# Tuning a minibinder against a CheY-like receiver domain

The target was a CheY chemotaxis protein, or CheY-like receiver domain, from Flavobacterium noncentrifugens: MFNTPKIMYKGSTNAPLPITLLYASDNAVAQGDFRAAVDNMSGNFKSAPLTAEYLVSKQQPPPGTIIFVDCYYSNFTGYQIIQFLKKSKLFFKIPIVVLSKINDYRTQETCWLLGADFYTVQPDSLQEFALLLECLVKLDWPTRKRDKKEFIYSLKNKITA

The starting design was a 63-residue minibinder: MTLEEVAEKHARINKKLLKRMREVLEKIKSGDLEDIEDDIEDVAFLASMIASELSRDLSEALQ

Predicted structure:
């Protein structure tokens, strides 16, 4: 059972800030697709690019942040980003989900060894991509441990569960 | 973005990169070398990422 934020039950004049899903890709189409999928999610979420300014600024990510990394269009840069994040005292606990367009064993193994939490193949359908993201944000990340047997994340397995 | 906005953005970003480099140099000076190779690698990666963003921002501003 997913934990629904308390805000659904109160008539407060203060709305909570959206949970930000950060996406690292130097591909403009990939960035646009990610933004569109997040805009189609149920709940209080927004997308933002993971930029050099963000990383150089030493800002602590807000609670609930999840980082997505493109390892299809920019696989070498994606590896460097994962490595940087996992070495950082500010980011090492932040969940990392790798997005690709294909199943590729070499990329999957590299991303696992670098410390990513999941590797997933981005759905072509906007609706399925939004559903994938909804499943990922509902995970209990604070109590979850990285598990190689679950590293390849699949929407089909989660729809049937 | 305009050319002026690109320049202002990247001046701000590069100031932060220089601060990181100075922190590495202070560690070298004080002999705090435990993580120094990782610190240098981080600065090199951030510099390369900043250069790529500048190139894209400039290309867009010139359209």
């Amino acid at each position: 059972m997913f934990n629904t934020p308390k805000i659904m039950y109160k008539g407060s004049t203060n709305a909570p800030l959206p949970i930000t899903l950060l996406y690292a890709s130097d591909n403009a189409v990939a960035q646009g697709d990610f933004r569109a999928a997040v805009d189609n999610m149920s709940g209080n979420f927004k997308s933002a690019p993971l930029t050099a300014e963000y990383l150089v600024s030493k800002q602590q990510p807000p609670p609930g942040t999840i980082i997505f990394v493109d390892c299809y269009y920019s696989n070498f840069t994606g590896y460097q980003i994962i490595q940087f994040l996992k070495k950082s005292k500010l980011f090492f606990k932040i969940p990392i989900v790798v997005l690709s367009k294909i199943n590729d064993y070499r990329t999957q193994e590299t991303c696992w060894l670098l410390g990513a939490d999941f590797y997933t193949v981005q759905p072509d359908s906007l609706q399925e991509f939004a559903l994938l993201l909804e499943c990922l944000v509902k995970l209990d990340w604070p109590t979850r441990k990285r598990d190689k047997k679950e590293f390849i994340y699949s929407l089909k397995n989660k729809i049937t569960a | 973005m305009t050319l002026e906005e690109v320049a202002e953005k990247h001046a701000r970003i590069n100031k932060k990169l220089l601060k990181r480099m100075r922190e590495v140099l202070e560690k070298i000076k004080s002999g705090d070398l435990e993580d120094i190779e990782d610190d240098i690698e981080d600065v090199a990666f951030l510099a390369s990422m900043i250069a790529s963003e500048l190139s894209r921002d400039l290309s867009e501003a010139l359209q």

The site was mostly helical. The target's Ala52, Leu55, Val56, Ile81 and Phe84 formed a nonpolar patch, bordered by the charges of Asp26, Glu53, Lys58 and Lys87. The binder's first helix lay along target residues 53 to 58, while its second reached from Lys87 across the patch to Asp26. Both chains had a Glu53, so we need to keep the two apart.

All structures here were models, and all effects on binding were predicted from them rather than measured.

## Round 1

We began with three binder substitutions, Lys16 to Leu, Arg20 to Phe and Glu53 to Leu, and got a large predicted loss. Lys16 had bonded to the target's Glu53 and Ser57, while binder Arg20 and Glu53 had hydrogen-bonded to the target backbone at Leu55 and Ala52, respectively. Nonpolar side chains could supply none of those bonds, but the variant could not be placed reliably, so its contacts were unknown. The starting sequence remained the working design.

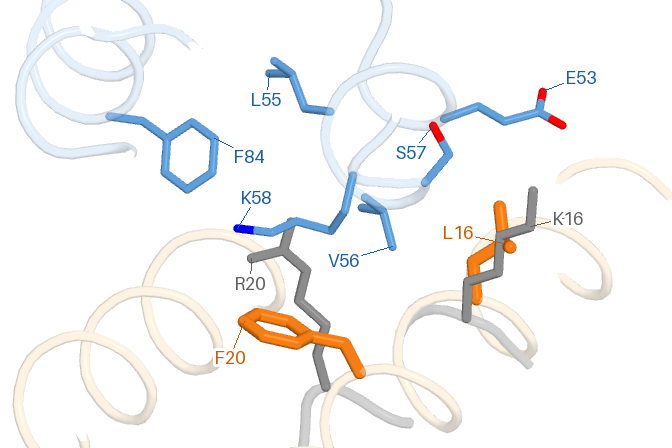
Lys16 to Leu and Arg20 to Phe near target Glu53, Val56, Ser57 and Lys58, with old side chains gray, new ones orange and target residues blue. Only one of the repeated predictions is pictured each time, with dashes for its possible hydrogen bonds; the text goes by what most predictions agree on, which may be fewer bonds.

## Round 2

Ile13 to Thr, Lys16 to Arg and Glu23 to Leu together scored below the working design and were dropped. Thr13 touched target Ala52 as well as Glu53, but Arg16 lacked the lysine's salt bridge and hydrogen bond, and Leu23 gave up a salt bridge to target Lys58. Binder Arg12 also lost its pairing with target Glu53. This thinning of charge pairs may explain the result.

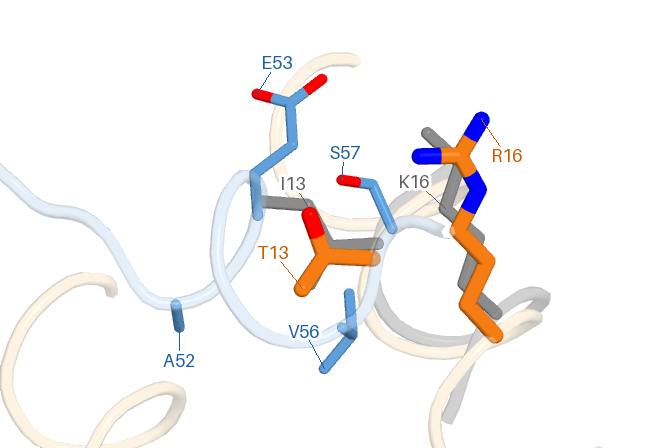
Lys16 to Arg and Ile13 to Thr beside target Ala52, Glu53, Val56 and Ser57.

## Round 3

Arg20 to Trp gave a predicted gain and entered the working design. The arginine, on the first helix, had held its positive charge close to target Lys58. Tryptophan still lay against target Val56 and Lys58, additionally reached Phe84, and hydrogen-bonded to the backbone of Val56 instead of Leu55. Relief of repulsion and wider nonpolar packing both plausibly contributed.

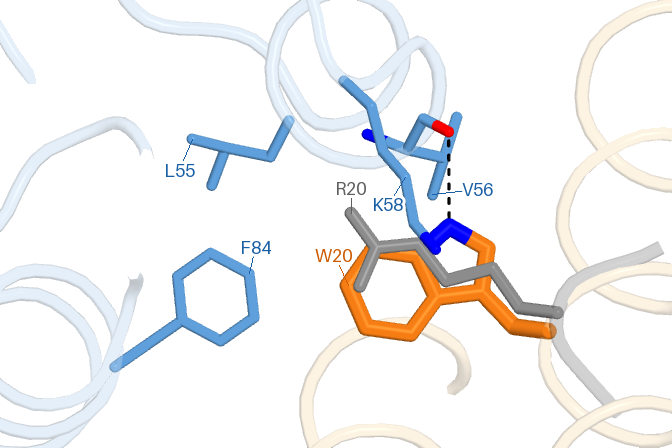
Arg20 to Trp among target Leu55, Val56, Lys58 and Phe84.

## Round 4

Phe45 to Leu was computed to be unfavorable, so phenylalanine stayed. From the second helix, both side chains rested on target Gln80, Ile81 and Phe84, though the smaller leucine probably covered them less fully than an aromatic ring. Farther along, binder Arg56 lost touch with target Asp26.

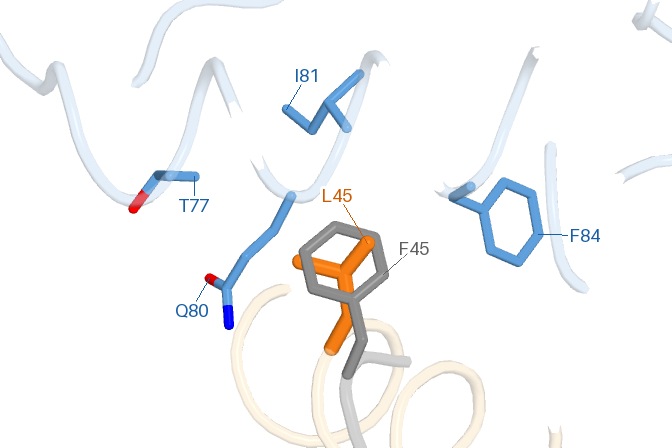
Phe45 to Leu facing target Gln80, Ile81 and Phe84.

## Round 5

Met49 to Leu made a better predicted binder and was carried forward. Methionine had contacted target Thr51, Ala52 and Leu55, whereas leucine met only Ala52, so the contacts alone did not explain the outcome. Perhaps leucine, which suits helices and is less flexible, cost less to hold in place.

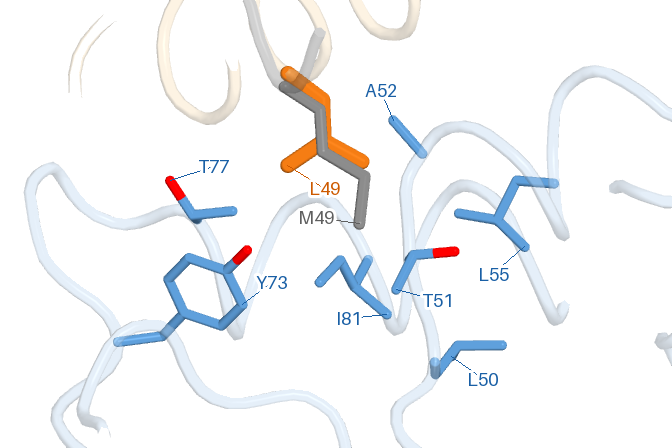
Met49 to Leu with target Thr51, Ala52, Leu55 and their neighbors.

## Round 6

Next came Glu4 to Gln, His10 to Tyr and Lys16 to Tyr, which scored above the working design, and all three were kept. Only position 16 steadily touched the target. There, tyrosine preserved the packing against target Val56 and Ser57 without the lysine's hydrogen bond to Ser57. A ring may have suited that surface, but the other two substitutions could have acted indirectly, and none was tested alone.

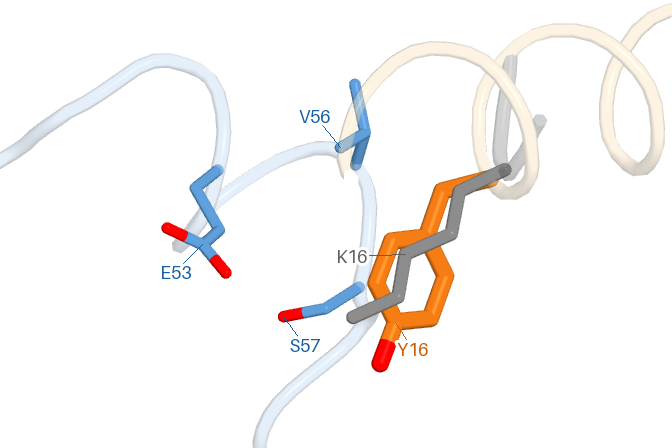
Lys16 to Tyr near target Glu53, Val56 and Ser57.

## Round 7

Arg12 to Lys left predicted binding essentially unchanged. Either side chain formed a salt bridge with target Glu53, suggesting that the positive charge mattered more than the group carrying it. The working design retained arginine.

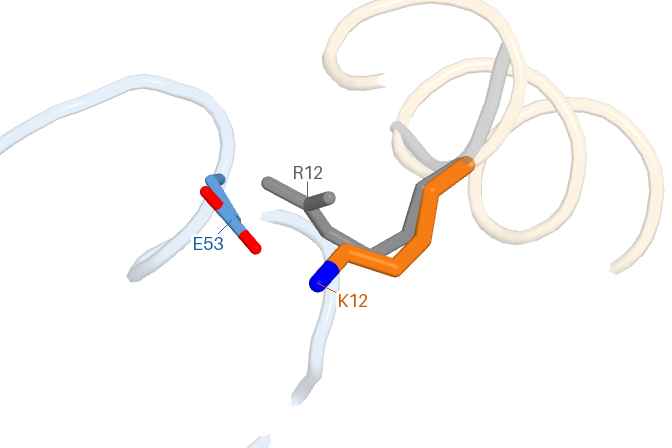
Arg12 to Lys opposite target Glu53.

## Round 8

Tyr16 to Leu scored about level with the working design, and tyrosine stayed. Leucine covered the same target residues, Val56 and Ser57, so an aromatic ring was apparently optional. Leu16 had also appeared in round 1, and its tolerance here hinted that the other substitutions drove that loss, although the surrounding sequence had since changed.

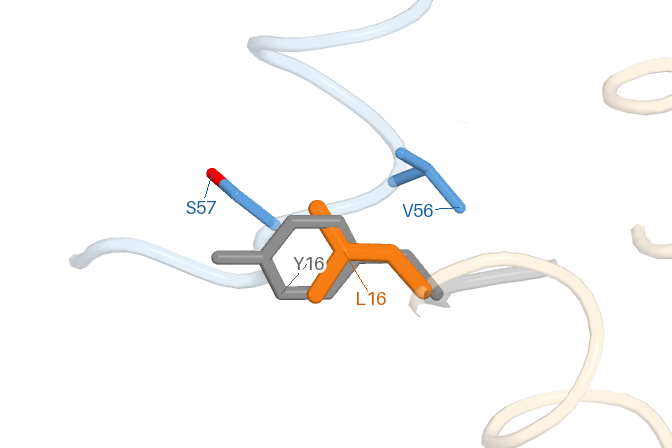
Tyr16 to Leu beside target Val56 and Ser57.

## Round 9

Leu46 to Asp, Leu49 to Pro and Arg56 to Tyr were computed to be strongly unfavorable and were discarded. No dependable arrangement of the complex emerged. The leucines had covered target Val56, Phe84 and Ala52, and Arg56 had by now formed a salt bridge with target Asp26. A charge facing the nonpolar patch and a proline interrupting the helix's backbone hydrogen bonds were both likely liabilities.

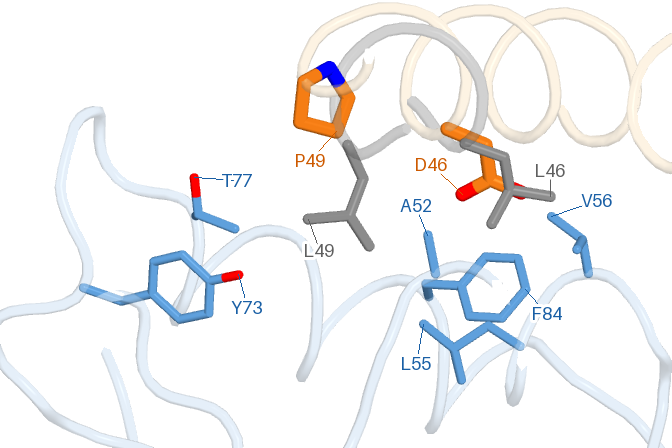
Leu46 to Asp and Leu49 to Pro, with the variant laid onto the earlier design's pose, near target Ala52, Val56 and Phe84.

## Round 10

Ile13 to Tyr produced a much poorer predicted binder, so isoleucine remained. It had leaned on target Glu53, and tyrosine touched both that residue and Ala52. Nothing in those contacts accounted for so large a loss, though the long ring may have been hard to accommodate between the helices.

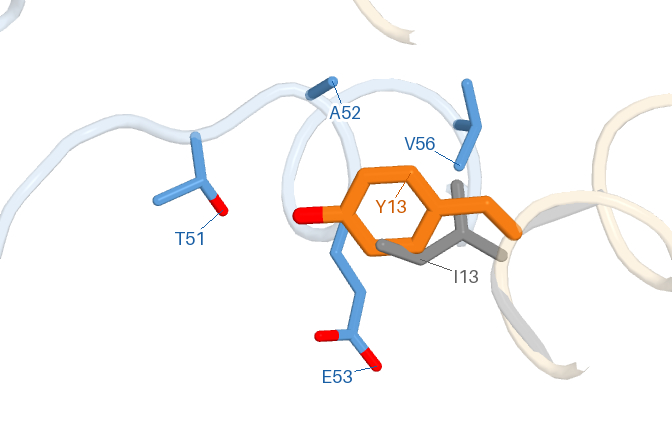
Ile13 to Tyr near target Thr51, Ala52, Glu53 and Val56.

## Round 11

With Tyr16 to Asp, Leu49 to Ala and Arg56 to Tyr, the variant scored far below the working design and was set aside. Asp16 kept target Val56 but lost Ser57, Ala49 only grazed target Ala52, and Tyr56 had no lasting partner in place of target Asp26. Binder Leu17 picked up a contact with target Val56, apparently too little to offset the retreat on both helices.

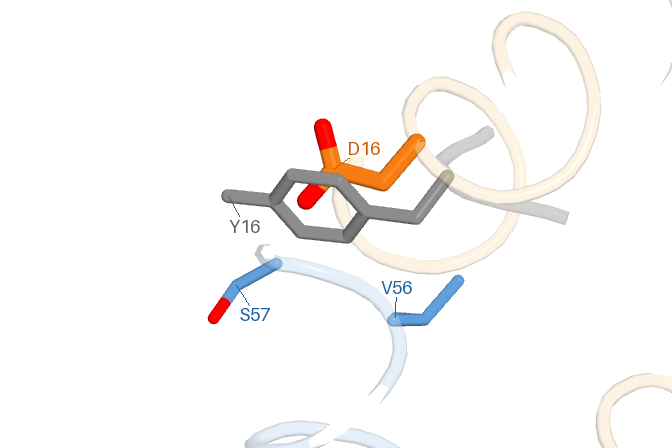
Tyr16 to Asp beside target Val56 and Ser57.

## Round 12

Changing the binder's Glu53 to Lys brought a large predicted loss, and glutamate was retained. It had nestled against target Thr51 and Ala52 and hydrogen-bonded to the Ala52 backbone. A carboxylate can accept a bond from a backbone NH, which a lysine side chain cannot. The variant had no trustworthy docked position, consistent with the glutamate serving as an anchor.

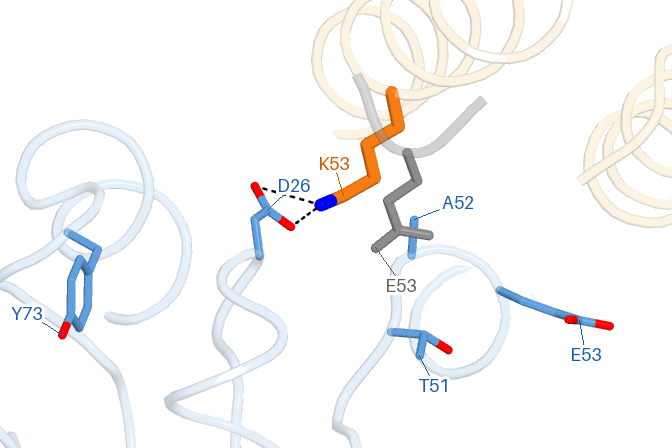
Binder Glu53 to Lys with target Asp26, Thr51, Ala52, Glu53 and Tyr73.

## Round 13

Asp38 to Glu, Asp42 to Leu and Glu53 to Leu made a far poorer predicted binder and went no further. Leu42 could not keep the salt bridge to target Lys87, Glu38 made no stable contact, and Leu53 sat by target Thr77 without the backbone bond to Ala52. The whole binder shifted, taking its Phe45 off target Gln80, Ile81 and Phe84 and onto Lys87. New polar links to target Lys89 and Gln80 evidently did not compensate.

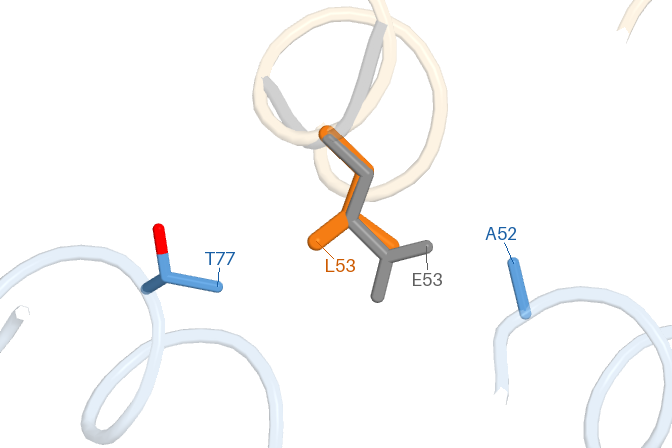
Binder Glu53 to Leu near target Ala52 and Thr77, with the old binder laid onto the new pose.

## Round 14

Arg56 to Lys was computed to be roughly neutral, and arginine stayed. Its salt bridge with target Asp26 gave way to a glancing contact from lysine. That bridge therefore seemed to contribute little, at least while a positive charge remained nearby.

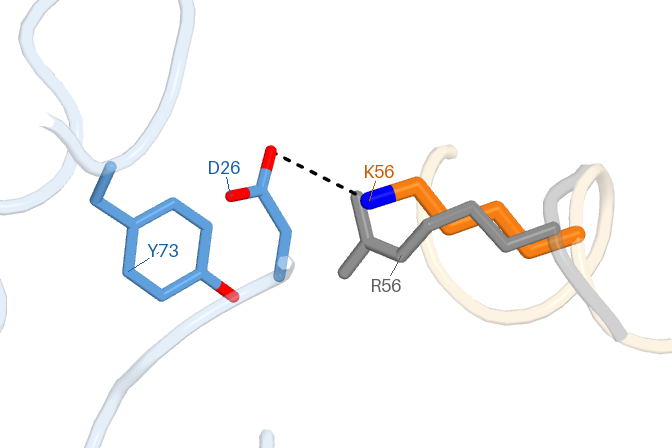
Arg56 to Lys near target Asp26 and Tyr73.

## Round 15

Glu8 to Lys made no appreciable difference to predicted binding and was not adopted. Neither residue at this first-helix position engaged the target consistently, which was presumably why even a charge reversal was tolerated.

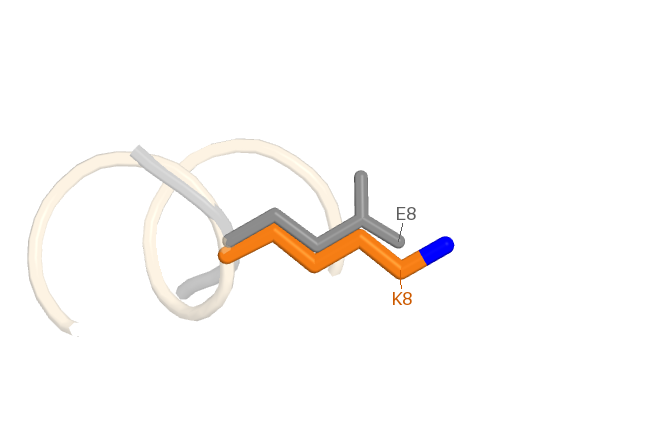
Glu8 to Lys, with no target residue close enough to be drawn.

## Round 16

A variant carrying Trp20 to Glu, Asp42 to Glu and Arg56 to Glu scored far below the working design, which stood. Glu20 only brushed target Val56 and Lys58, losing the tryptophan's backbone bond and its reach to Phe84. Glu42 paired with target Lys58 instead of Lys87, while binder Glu23 lost its own bridge to Lys58. Glu56 scarcely met target Asp26, now a like charge. Given round 3, removing tryptophan was a likely contributor, though its share could not be separated.

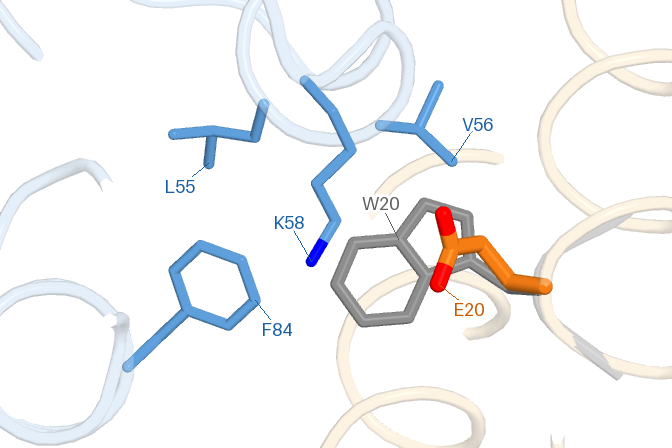
Trp20 to Glu among target Leu55, Val56, Lys58 and Phe84.

## Round 17

Tyr16 to Asn, Glu41 to Asp and Leu49 to Tyr resulted in a predicted loss and were not kept. Asn16 lost contact with target Ser57, and position 41 remained at the fringe of target Lys87. Tyr49 spread across target Thr51, Ala52, Leu55, Thr77 and Ile81 and hydrogen-bonded to the Leu50 backbone. Either that bulk carried a cost, or the accompanying substitutions outweighed its benefit.

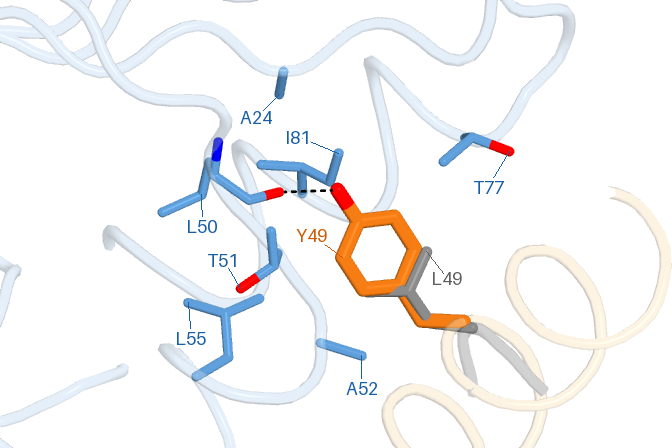
Leu49 to Tyr among target Leu50, Thr51, Ala52, Leu55, Thr77 and Ile81.

## The final design and what the target wants

The best design overall was the one from round 6: MTLQEVAEKYARINKYLLKWMREVLEKIKSGDLEDIEDDIEDVAFLASLIASELSRDLSEALQ

It carried Glu4 to Gln, His10 to Tyr, Lys16 to Tyr, Arg20 to Trp and Met49 to Leu. It was a far better predicted binder than the start, with a confidently modelled interface.

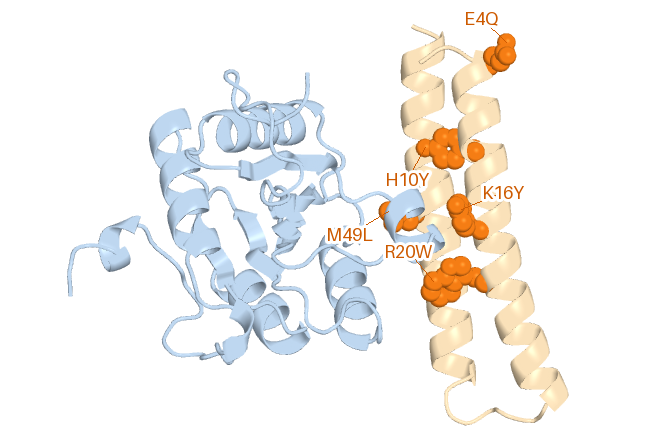
The final complex, with the target pale blue, the binder pale orange and side chains that differ from the start as orange spheres.

So what did the predictions favor? At the center, they favored nonpolar cover from both binder helices: Trp20 and Leu46 over target Val56 and Phe84, Phe45 over target Gln80, Ile81 and Phe84, and Leu49 against target Ala52. Binder position 16 accepted tyrosine or leucine, whereas position 13 strongly preferred isoleucine to tyrosine.

Among polar residues, the clearest preference was for the binder's Glu53, bonded to the target backbone at Ala52. Every variant that replaced it showed a large predicted loss. Around the edge, binder Arg12, Glu23, Asp42 and Arg56 complemented target Glu53, Lys58, Lys87 and Asp26, respectively, and lysine served about as well as either arginine.

The predictions argued against arginine at binder position 20, next to target Lys58, and against trimming Phe45 to leucine. With less certainty, because the substitutions came in groups, they also disfavored acidic side chains over the nonpolar patch, proline in the second helix and loss of the surrounding charge pairs. They favored side chains suited to their local surface, and simply touching more of the target was no assurance of a predicted gain.